The target is the ribosomal silencing factor RsfS from Hydrogenibacillus.

Target sequence: MAQAVAEALLNKKGEDVRILSLRGLSLIADYFVLASGTSRPHVQALYEAAVDVFLERGIRPRIEGAEHRRWVLVDGGSVIVHVFHEEERSYYGLERLWSDAPEVPLPSPAPAP

Starting minibinder sequence: SSDELEERMIERLAEVYKEKHGDDPYGPIFLAAAIALLRRAVSRNSEELMQEVFERFMKAIQQ

Computed backbone of the complex, before any changes:
């Protein structure tokens, strides 16, 4: 699941896409998938792509923050997706708080030639 | 109850955020994310998860 979401975000040109493993560190989720958008429409395209991945796999995610599109949280159960506006991502500090979480390698990000 | 604990945690986060950062434009967005994750812990009836979420977000405010 986490790898599929990350691939979808990369395909939509998500910036700074990361997968953090919370297994063994937190019971809140198994994985966080993070991405940045360069504009509010880009943030929307990113979180909608993540929603589609969940829906294709029979999961109805909960979505928070879709109105402001500055930090959108897509809760797919074991995988929680965080889509940030790029200008605000570091201010919230989410990655720093889970800086002890191992980063999972991304799927092969091979852009079209 | 878990609902009462959730409300107290949200109030405390909002208070500490305001003490550290004032009424900046990021506060409501930060708190909305904290609420979303606290509600997950409430839906699972897990005070341990609630405490973990609370502590993680409290630490974020203070750093």
């Amino acid at each position: 699941m986490a790898q599929a979401v990350a691939e979808a975000l990369l395909n939509k040109k998500g910036e700074d896409v990361r997968i953090l493993s919370l297994r063994g560190l937190s019971l809140i989720a198994d994985y966080f998938v993070l991405a940045s958008g360069t504009s509010r429409p880009h943030v929307q395209a990113l979180y909608e792509a993540a929603v589609d991945v969940f829906l294709e796999r029979g999961i109805r995610p909960r979505i928070e923050g879709a109105e402001h599109r500055r930090w959108v949280l897509v809760d797919g159960g074991s995988v929680i997706v965080h889509v940030f506006h790029e200008e605000e991502r570091s201010y919230y500090g989410l990655e720093r708080l889970w800086s002890d979480a191992p980063e999972v390698p991304l799927p092969s990000p091979a852009p079209a030639p | 109850s878990s609902d009462e604990l959730e409300e107290r945690m949200i109030e405390r986060l909002a208070e500490v955020y305001k003490e550290k950062h004032g009424d900046d434009p990021y506060g409501p967005i930060f708190l909305a994310a904290a609420i979303a994750l606290l509600r997950r812990a409430v839906s699972r009836n897990s005070e341990e998860l609630m405490q973990e979420v609370f502590e993680r977000f409290m630490k974020a405010i203070q750093q």

All structures and binding effects described here are computed predictions, not laboratory measurements.

## Variant 1: R40K

The predicted binding outcome for R40K, compared with the starting design, is a gain. In binder helix 2, R40 forms a salt bridge with target D75 and hydrogen bonds to the target backbone at I28 and G77. Lysine keeps these bonds while giving up contact with target I80, and binder R44 gains a hydrogen bond to the backbone of target L27. The slimmer cation may fit this site more easily. This variant becomes the parent sequence, the best design so far and the base for further swaps.

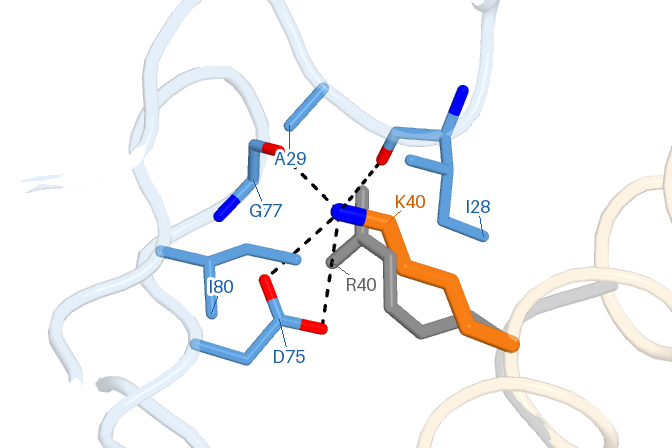
R40K, with the old side chain in gray, the new one in orange, and target residues including I28, D75 and G77 in blue. The close-ups each come from a single predicted structure, whose polar contacts are dashed; a bond that most other predictions lack is treated as absent in the text.

## Variant 2: A36N, R39E, K40I, A60G

Per the model, combining A36N, R39E, K40I and A60G probably impairs recognition of the target severely. Isoleucine at binder position 40 cannot form the salt bridge to target D75, binder E39 brings a negative charge near target E64, and binder G60 loses contact with target L97. Binder N36 makes only glancing contacts, and the whole binder shifts. Any of these could contribute, and none of the swaps is kept.

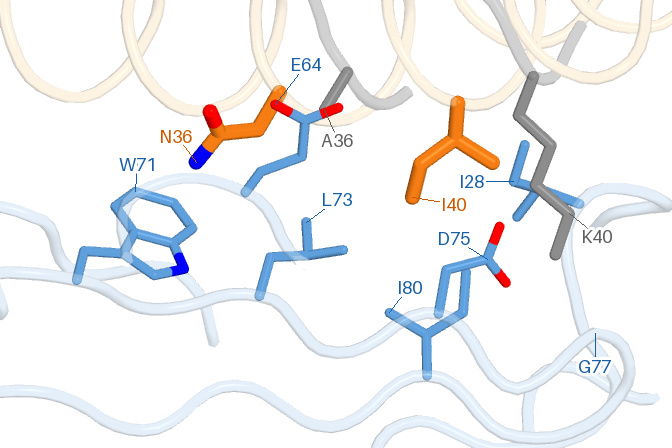
K40I and A36N, shown with target I28, E64, W71, L73 and D75.

## Variant 3: A60W

A60W makes predicted binding weaker. In binder helix 3, A60 rests against target L97. Tryptophan keeps that contact, reaches target Y91 and Y92, and hydrogen bonds to the latter's backbone. The added contacts do not explain the loss, though a large, rigid ring may be awkward to accommodate. The parent sequence stands.

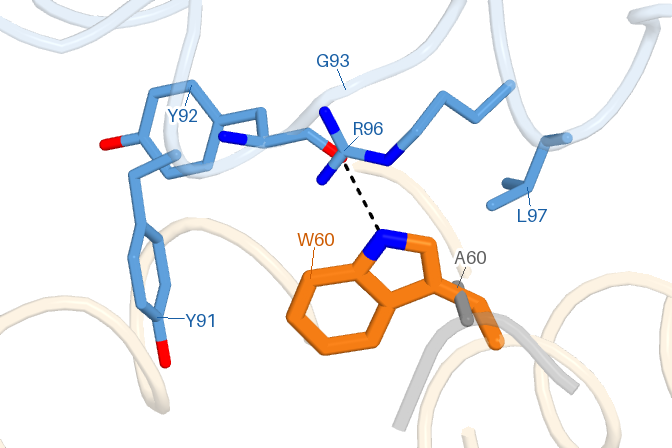
A60W beside target Y91, Y92 and L97.

## Variant 4: A36L

Predicted affinity for the A36L variant goes down. Alanine in binder helix 2 lies against target E64, and leucine extends to target L73 as well. Meanwhile the backbone of binder P25 loses its hydrogen bond to target R70, suggesting that extra bulk disturbs how the helix sits. Alanine stays.

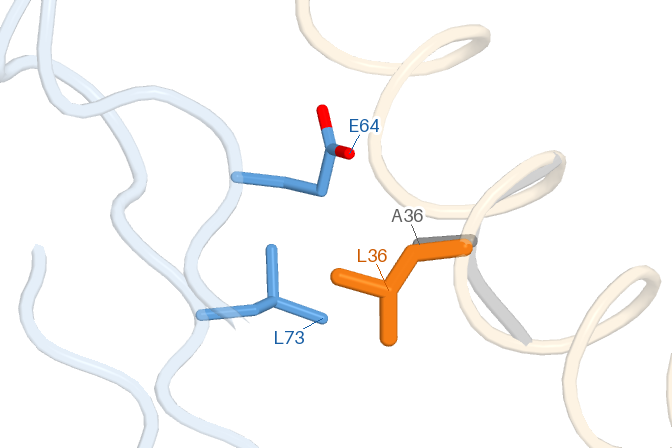
A36L with target E64 and L73.

## Variant 5: A41Y

Against the parent sequence, the computed outcome for A41Y is a large loss. A41, in binder helix 2, only grazes target I28. Tyrosine presses against that residue and hydrogen bonds to its backbone, while binder K40 loses those same two interactions. The ring appears to intrude where there is little spare room, and the swap is dropped.

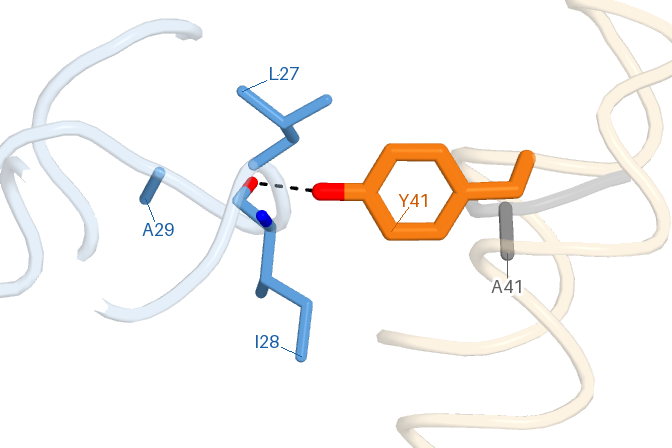
A41Y next to target L27, I28 and A29.

## Variant 6: R56Y

According to the model, R56Y probably leaves recognition of the target intact. In binder helix 3, R56 pairs with target D100, hydrogen bonds to the backbone of target L97 and lies against target W98. Tyrosine gives up the polar bonds but packs against both L97 and W98, which may compensate. With nothing gained, the parent sequence keeps arginine.

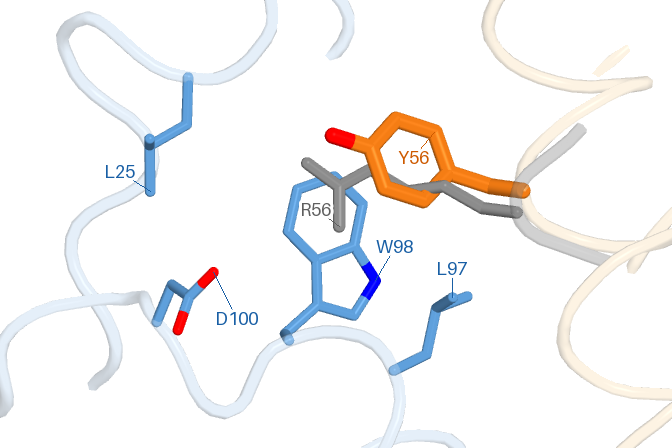
R56Y with target L97, W98 and D100.

## Variant 7: A60R

A60R makes modelled binding stronger. Like alanine, arginine touches target L97, but it also hydrogen bonds to the target backbone at Y91 and Y92. A flexible chain ending in several hydrogen bond donors plausibly suits these carbonyls better than tryptophan does, enough to outweigh the nearby positive charge of target R96. The swap joins the parent sequence.

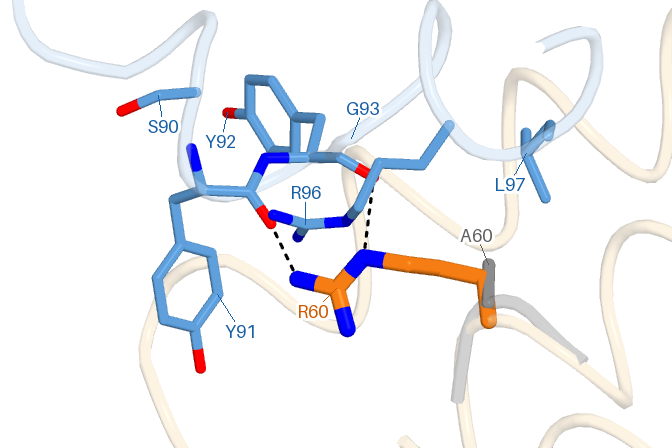
A60R among target Y91, Y92, R96 and L97.

## Variant 8: V53I

Predicted affinity rises for the V53I variant. Valine in binder helix 3 contacts target I28, while isoleucine, one carbon larger, reaches both I28 and W98 of the target. It likely fills a small hydrophobic gap between them, and it is carried forward.

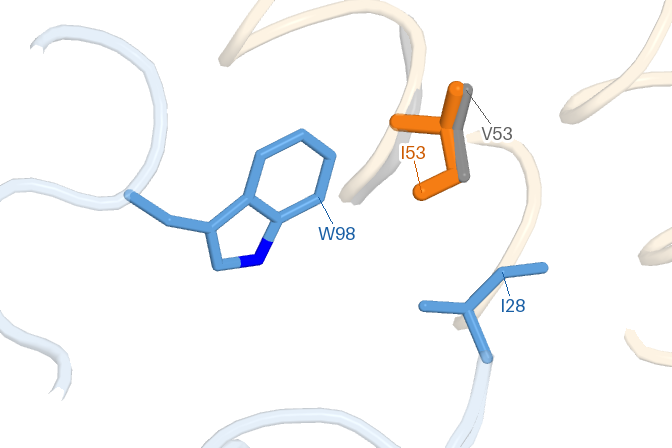
V53I with target I28 and W98.

## Variant 9: P25E, Y26R, A33I, R44M

The expected binding outcome for P25E, Y26R, A33I and R44M together is a gain over the parent sequence. In the binder loop before helix 2, E25 replaces a backbone hydrogen bond to target R70 with a salt bridge. Binder R26 lies against target E88, Y91 and Y92, just as tyrosine does.

Where binder A33 touches only target W71, I33 also reaches target E64 and L73, covering more nonpolar surface. Binder M44 packs against target L27 instead of bonding to its backbone, and binder D24 loses a hydrogen bond to target Y91. This comparison cannot divide the credit, and all four swaps enter the parent sequence.

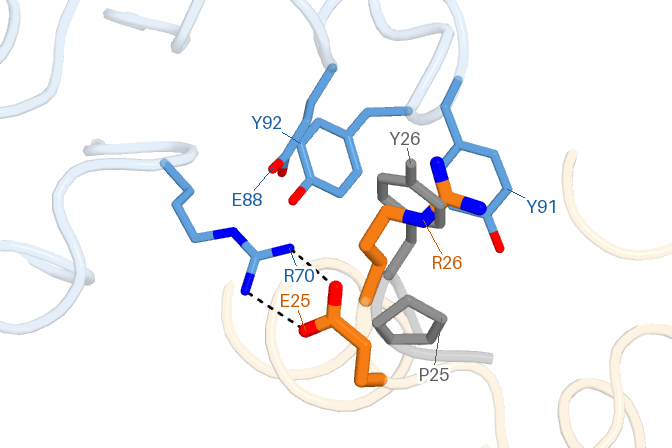
Y26R and P25E with target R70, E88, Y91 and Y92.

## Variant 10: S2L, H21K, D24S, I33P

Per the model, the set S2L, H21K, D24S and I33P probably does great harm to recognition. The first three positions have little or no target contact before or after. Binder P33 retains target W71 but loses E64 and L73, and binder R26, A32 and M44 each lose a contact too. Proline lacks the backbone NH that a helix needs, making it a suspect, although it is not tested alone. The set is discarded.

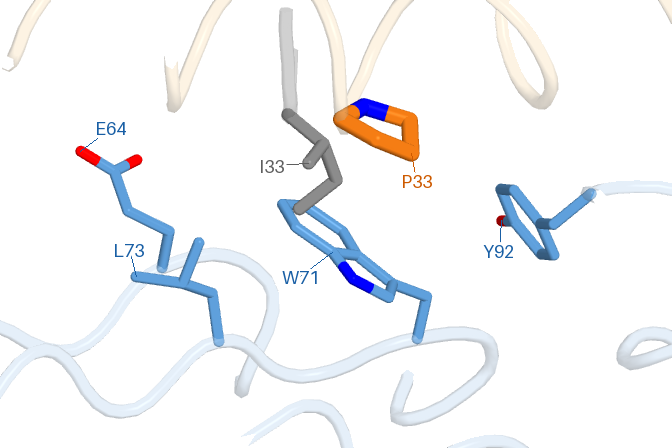
I33P with target E64, W71 and L73.

## Variant 11: R26Y

R26Y makes essentially no difference to predicted binding. Both side chains lie against target E88, Y91 and Y92, and restoring tyrosine brings back the hydrogen bond from binder D24 to target Y91. This reversal suggests that the gain in variant 9 comes from among its other swaps. The parent sequence retains R26.

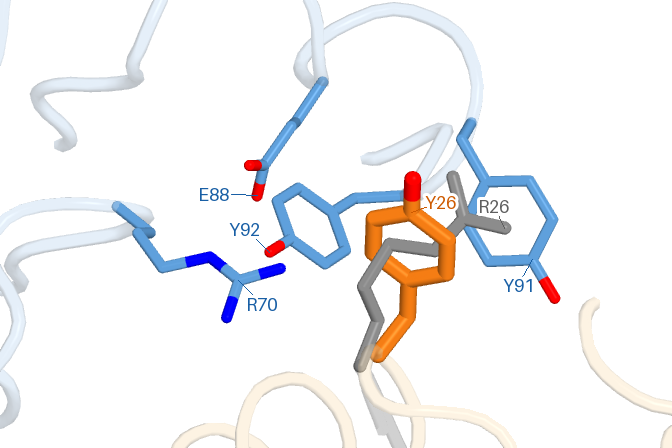
R26Y beside target E88, Y91 and Y92.

## Variant 12: Y17W, K20V, A32M, L49A

Computed affinity for the variant carrying Y17W, K20V, A32M and L49A goes down. In binder helix 1, W17 touches target Y91 without tyrosine's hydrogen bond, and position 20 stays off the interface. Binder M32 meets target E64, as alanine does. Shortening binder L49 removes most of its packing against target L27 and I28. The lost bond and hydrophobic cover may outweigh new contacts from binder M44, E48 and E52. The parent sequence is unchanged.

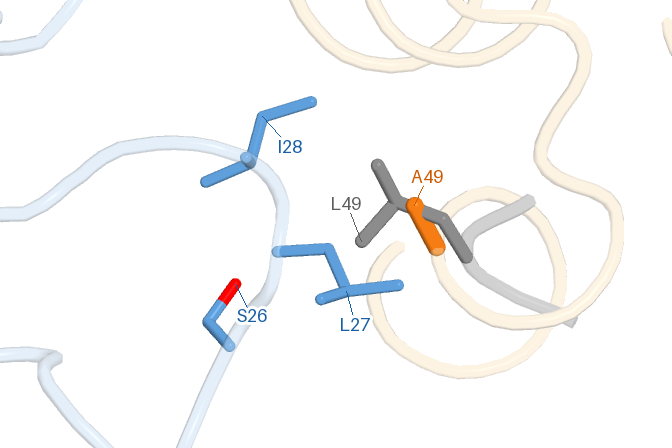
L49A near target S26, L27 and I28.

## Variant 13: I29M, I33T, A36G, A41G

For I29M, I33T, A36G and A41G, the predicted result is a large loss relative to the parent sequence. The model cannot place this binder reliably, so new contacts cannot be read. All four swaps fall in binder helix 2, where I29 normally meets target H68, R70 and Y92, and binder I33 covers target W71 and L73. Two glycines may loosen the helix while threonine makes its face more polar. None is retained.

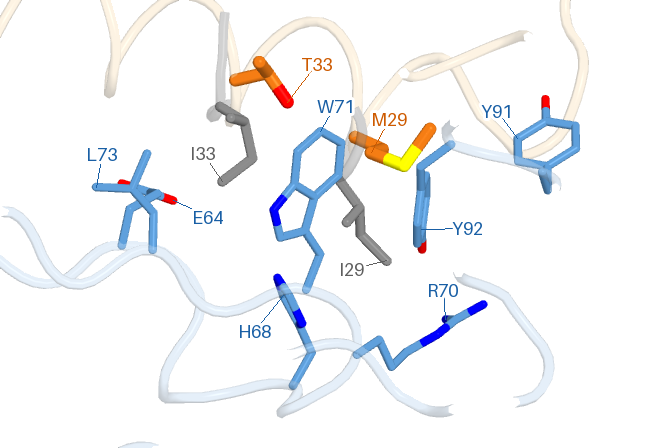
I29M and I33T, with the variant laid onto the parent sequence's pose near target H68, R70, W71, L73 and Y92.

## Variant 14: D24W

The model indicates that D24W probably impairs recognition sharply. D24, in the binder loop, only brushes target Y91, and tryptophan finds no lasting contact, yet the binder adopts a different pose. Local contacts do not explain this, though a bulky aromatic might reshape the loop. Aspartate remains.

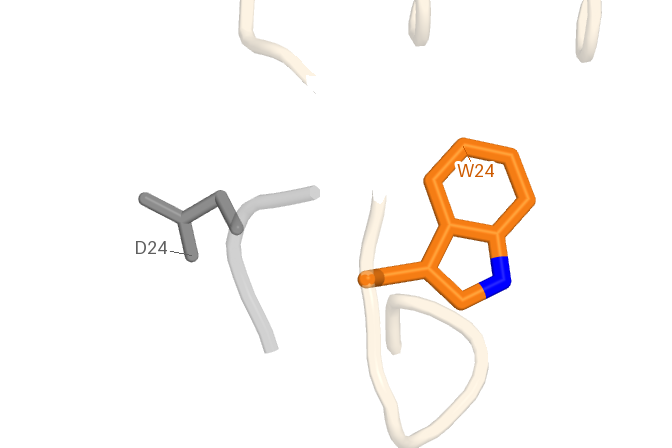
D24W, with the old binder laid onto the new pose and no target residue near enough to draw.

## Variant 15: I29T

I29T makes predicted binding much weaker. Isoleucine sits against target H68, R70 and Y92. Threonine turns up at another patch, hydrogen bonding to target E64 and D75, while binder F57 leaves target L97 and W98 for W71. The larger, nonpolar isoleucine seems to hold the binder in register, and it stays in the parent sequence.

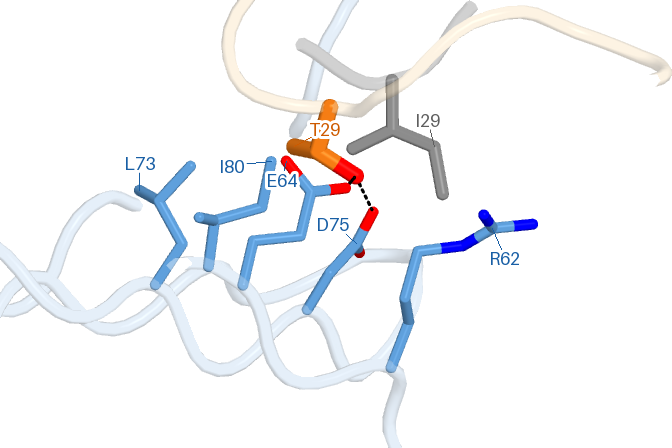
I29T, with the old binder laid onto the new pose beside target E64, L73, D75 and I80.

## Variant 16: Y17N, I33T, L37P, Q63R

Predicted affinity falls steeply with Y17N, I33T, L37P and Q63R, and no dependable binding pose emerges. In the parent sequence, binder Y17 bonds to target Y91, binder I33 and L37 both contact target L73, and the binder's terminal Q63 hardly reaches target R96. A proline within helix 2 and a less hydrophobic face are plausible causes, but their effects cannot be separated. These swaps are set aside.

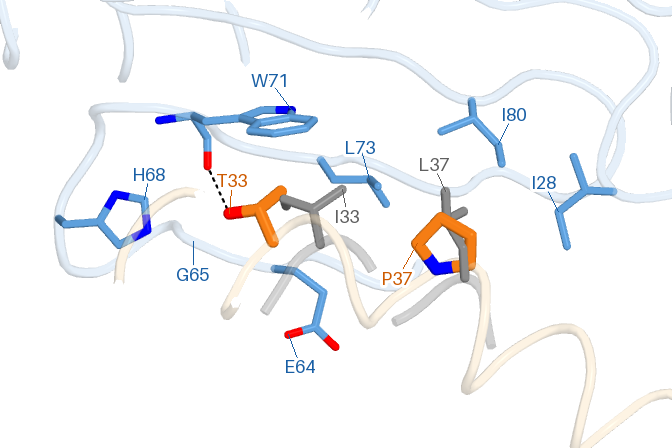
I33T and L37P with target E64, W71 and L73.

## Variant 17: R60L

Compared with the parent sequence, the modelled binding outcome for R60L is a loss. Leucine touches target G93 and L97, but its side chain cannot hydrogen bond to the target backbone at Y91 and Y92. Binder F57 also loses contact with target W98. This supports the idea that arginine's polar tip matters, and R60 is kept.

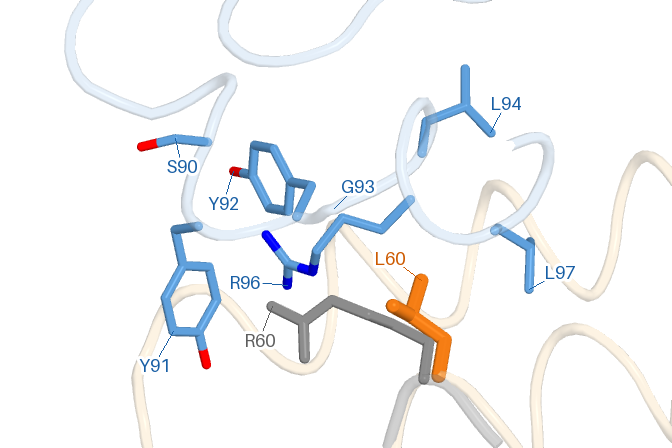
R60L among target Y91, Y92, G93 and L97.

## Variant 18: E25Q

Per the model, E25Q probably leaves recognition as it is. Glutamate forms a salt bridge with target R70, whereas neutral glutamine scarcely meets it. The bridge seems to add little, as is common for ion pairs exposed to water. That leaves A33I and R44M as the likelier sources of the gain in variant 9, though neither is isolated. The parent sequence keeps E25.

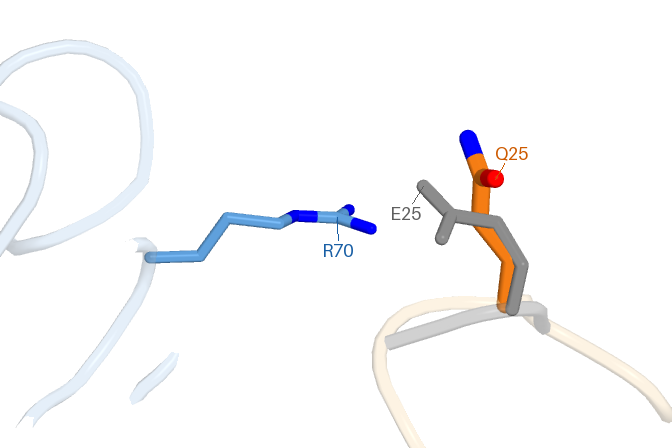
E25Q with target R70.

## Variant 19: A41V

A41V makes computed binding far weaker. Valine packs against target I28, which alanine only skims, and binder K40 gains contact with target I80. These additions do not account for the drop. Since tyrosine also fares badly here, crowding is a reasonable inference, and alanine is retained.

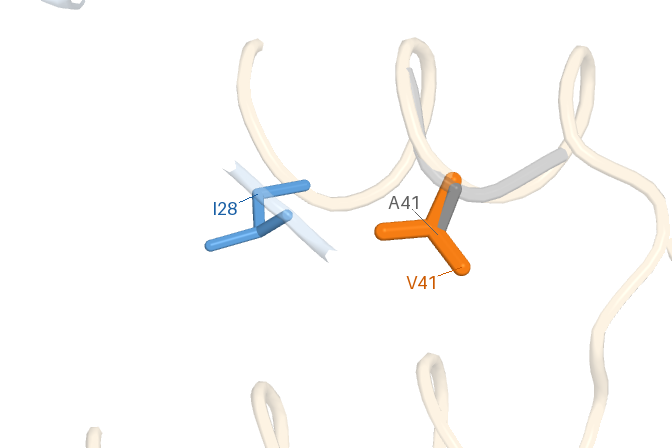
A41V beside target I28.

## What the target wants from a binder

The best design overall is variant 9, which carries P25E, Y26R, A33I, R40K, R44M, V53I and A60R. It is predicted to bind far better than the starting design, with a confidently modelled interface.

Final sequence: SSDELEERMIERLAEVYKEKHGDDERGPIFLAIAIALLRKAVSMNSEELMQEIFERFMKRIQQ

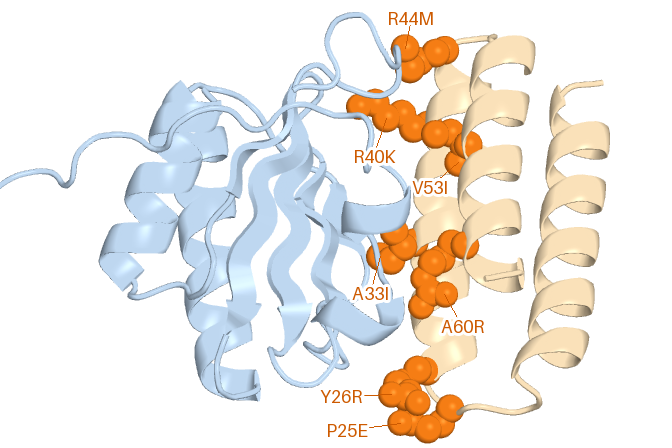
The final complex, with the target in pale blue, the binder in pale orange and side chains that differ from the start as orange spheres.

The predictions favor a hydrophobic face across binder helices 2 and 3. Binder I29 sits against target H68, R70 and Y92, and binder I33 and L37 together cover target W71 and L73. Binder M44, L49, I53 and F57 span the target surface formed by L27, I28, L97 and W98, with isoleucine preferred over valine at position 53.

They also favor two flexible, positively charged side chains that bond to the target backbone: lysine at binder position 40, which also pairs with target D75, and arginine at position 60, which reaches target Y91 and Y92. Binder positions 25, 26 and 56 are more forgiving, accepting glutamine at the first and tyrosine at the other two.

The predictions argue against enlarging binder A36 or A41, and against threonine at binder position 29, tryptophan at 24, and tryptophan or leucine at 60. Proline and glycine in helix 2 also look unfavorable, though they appear only alongside other swaps. Added bulk seems to help where there is a gap to fill, while the two alanines of helix 2 at positions 36 and 41 are best left small.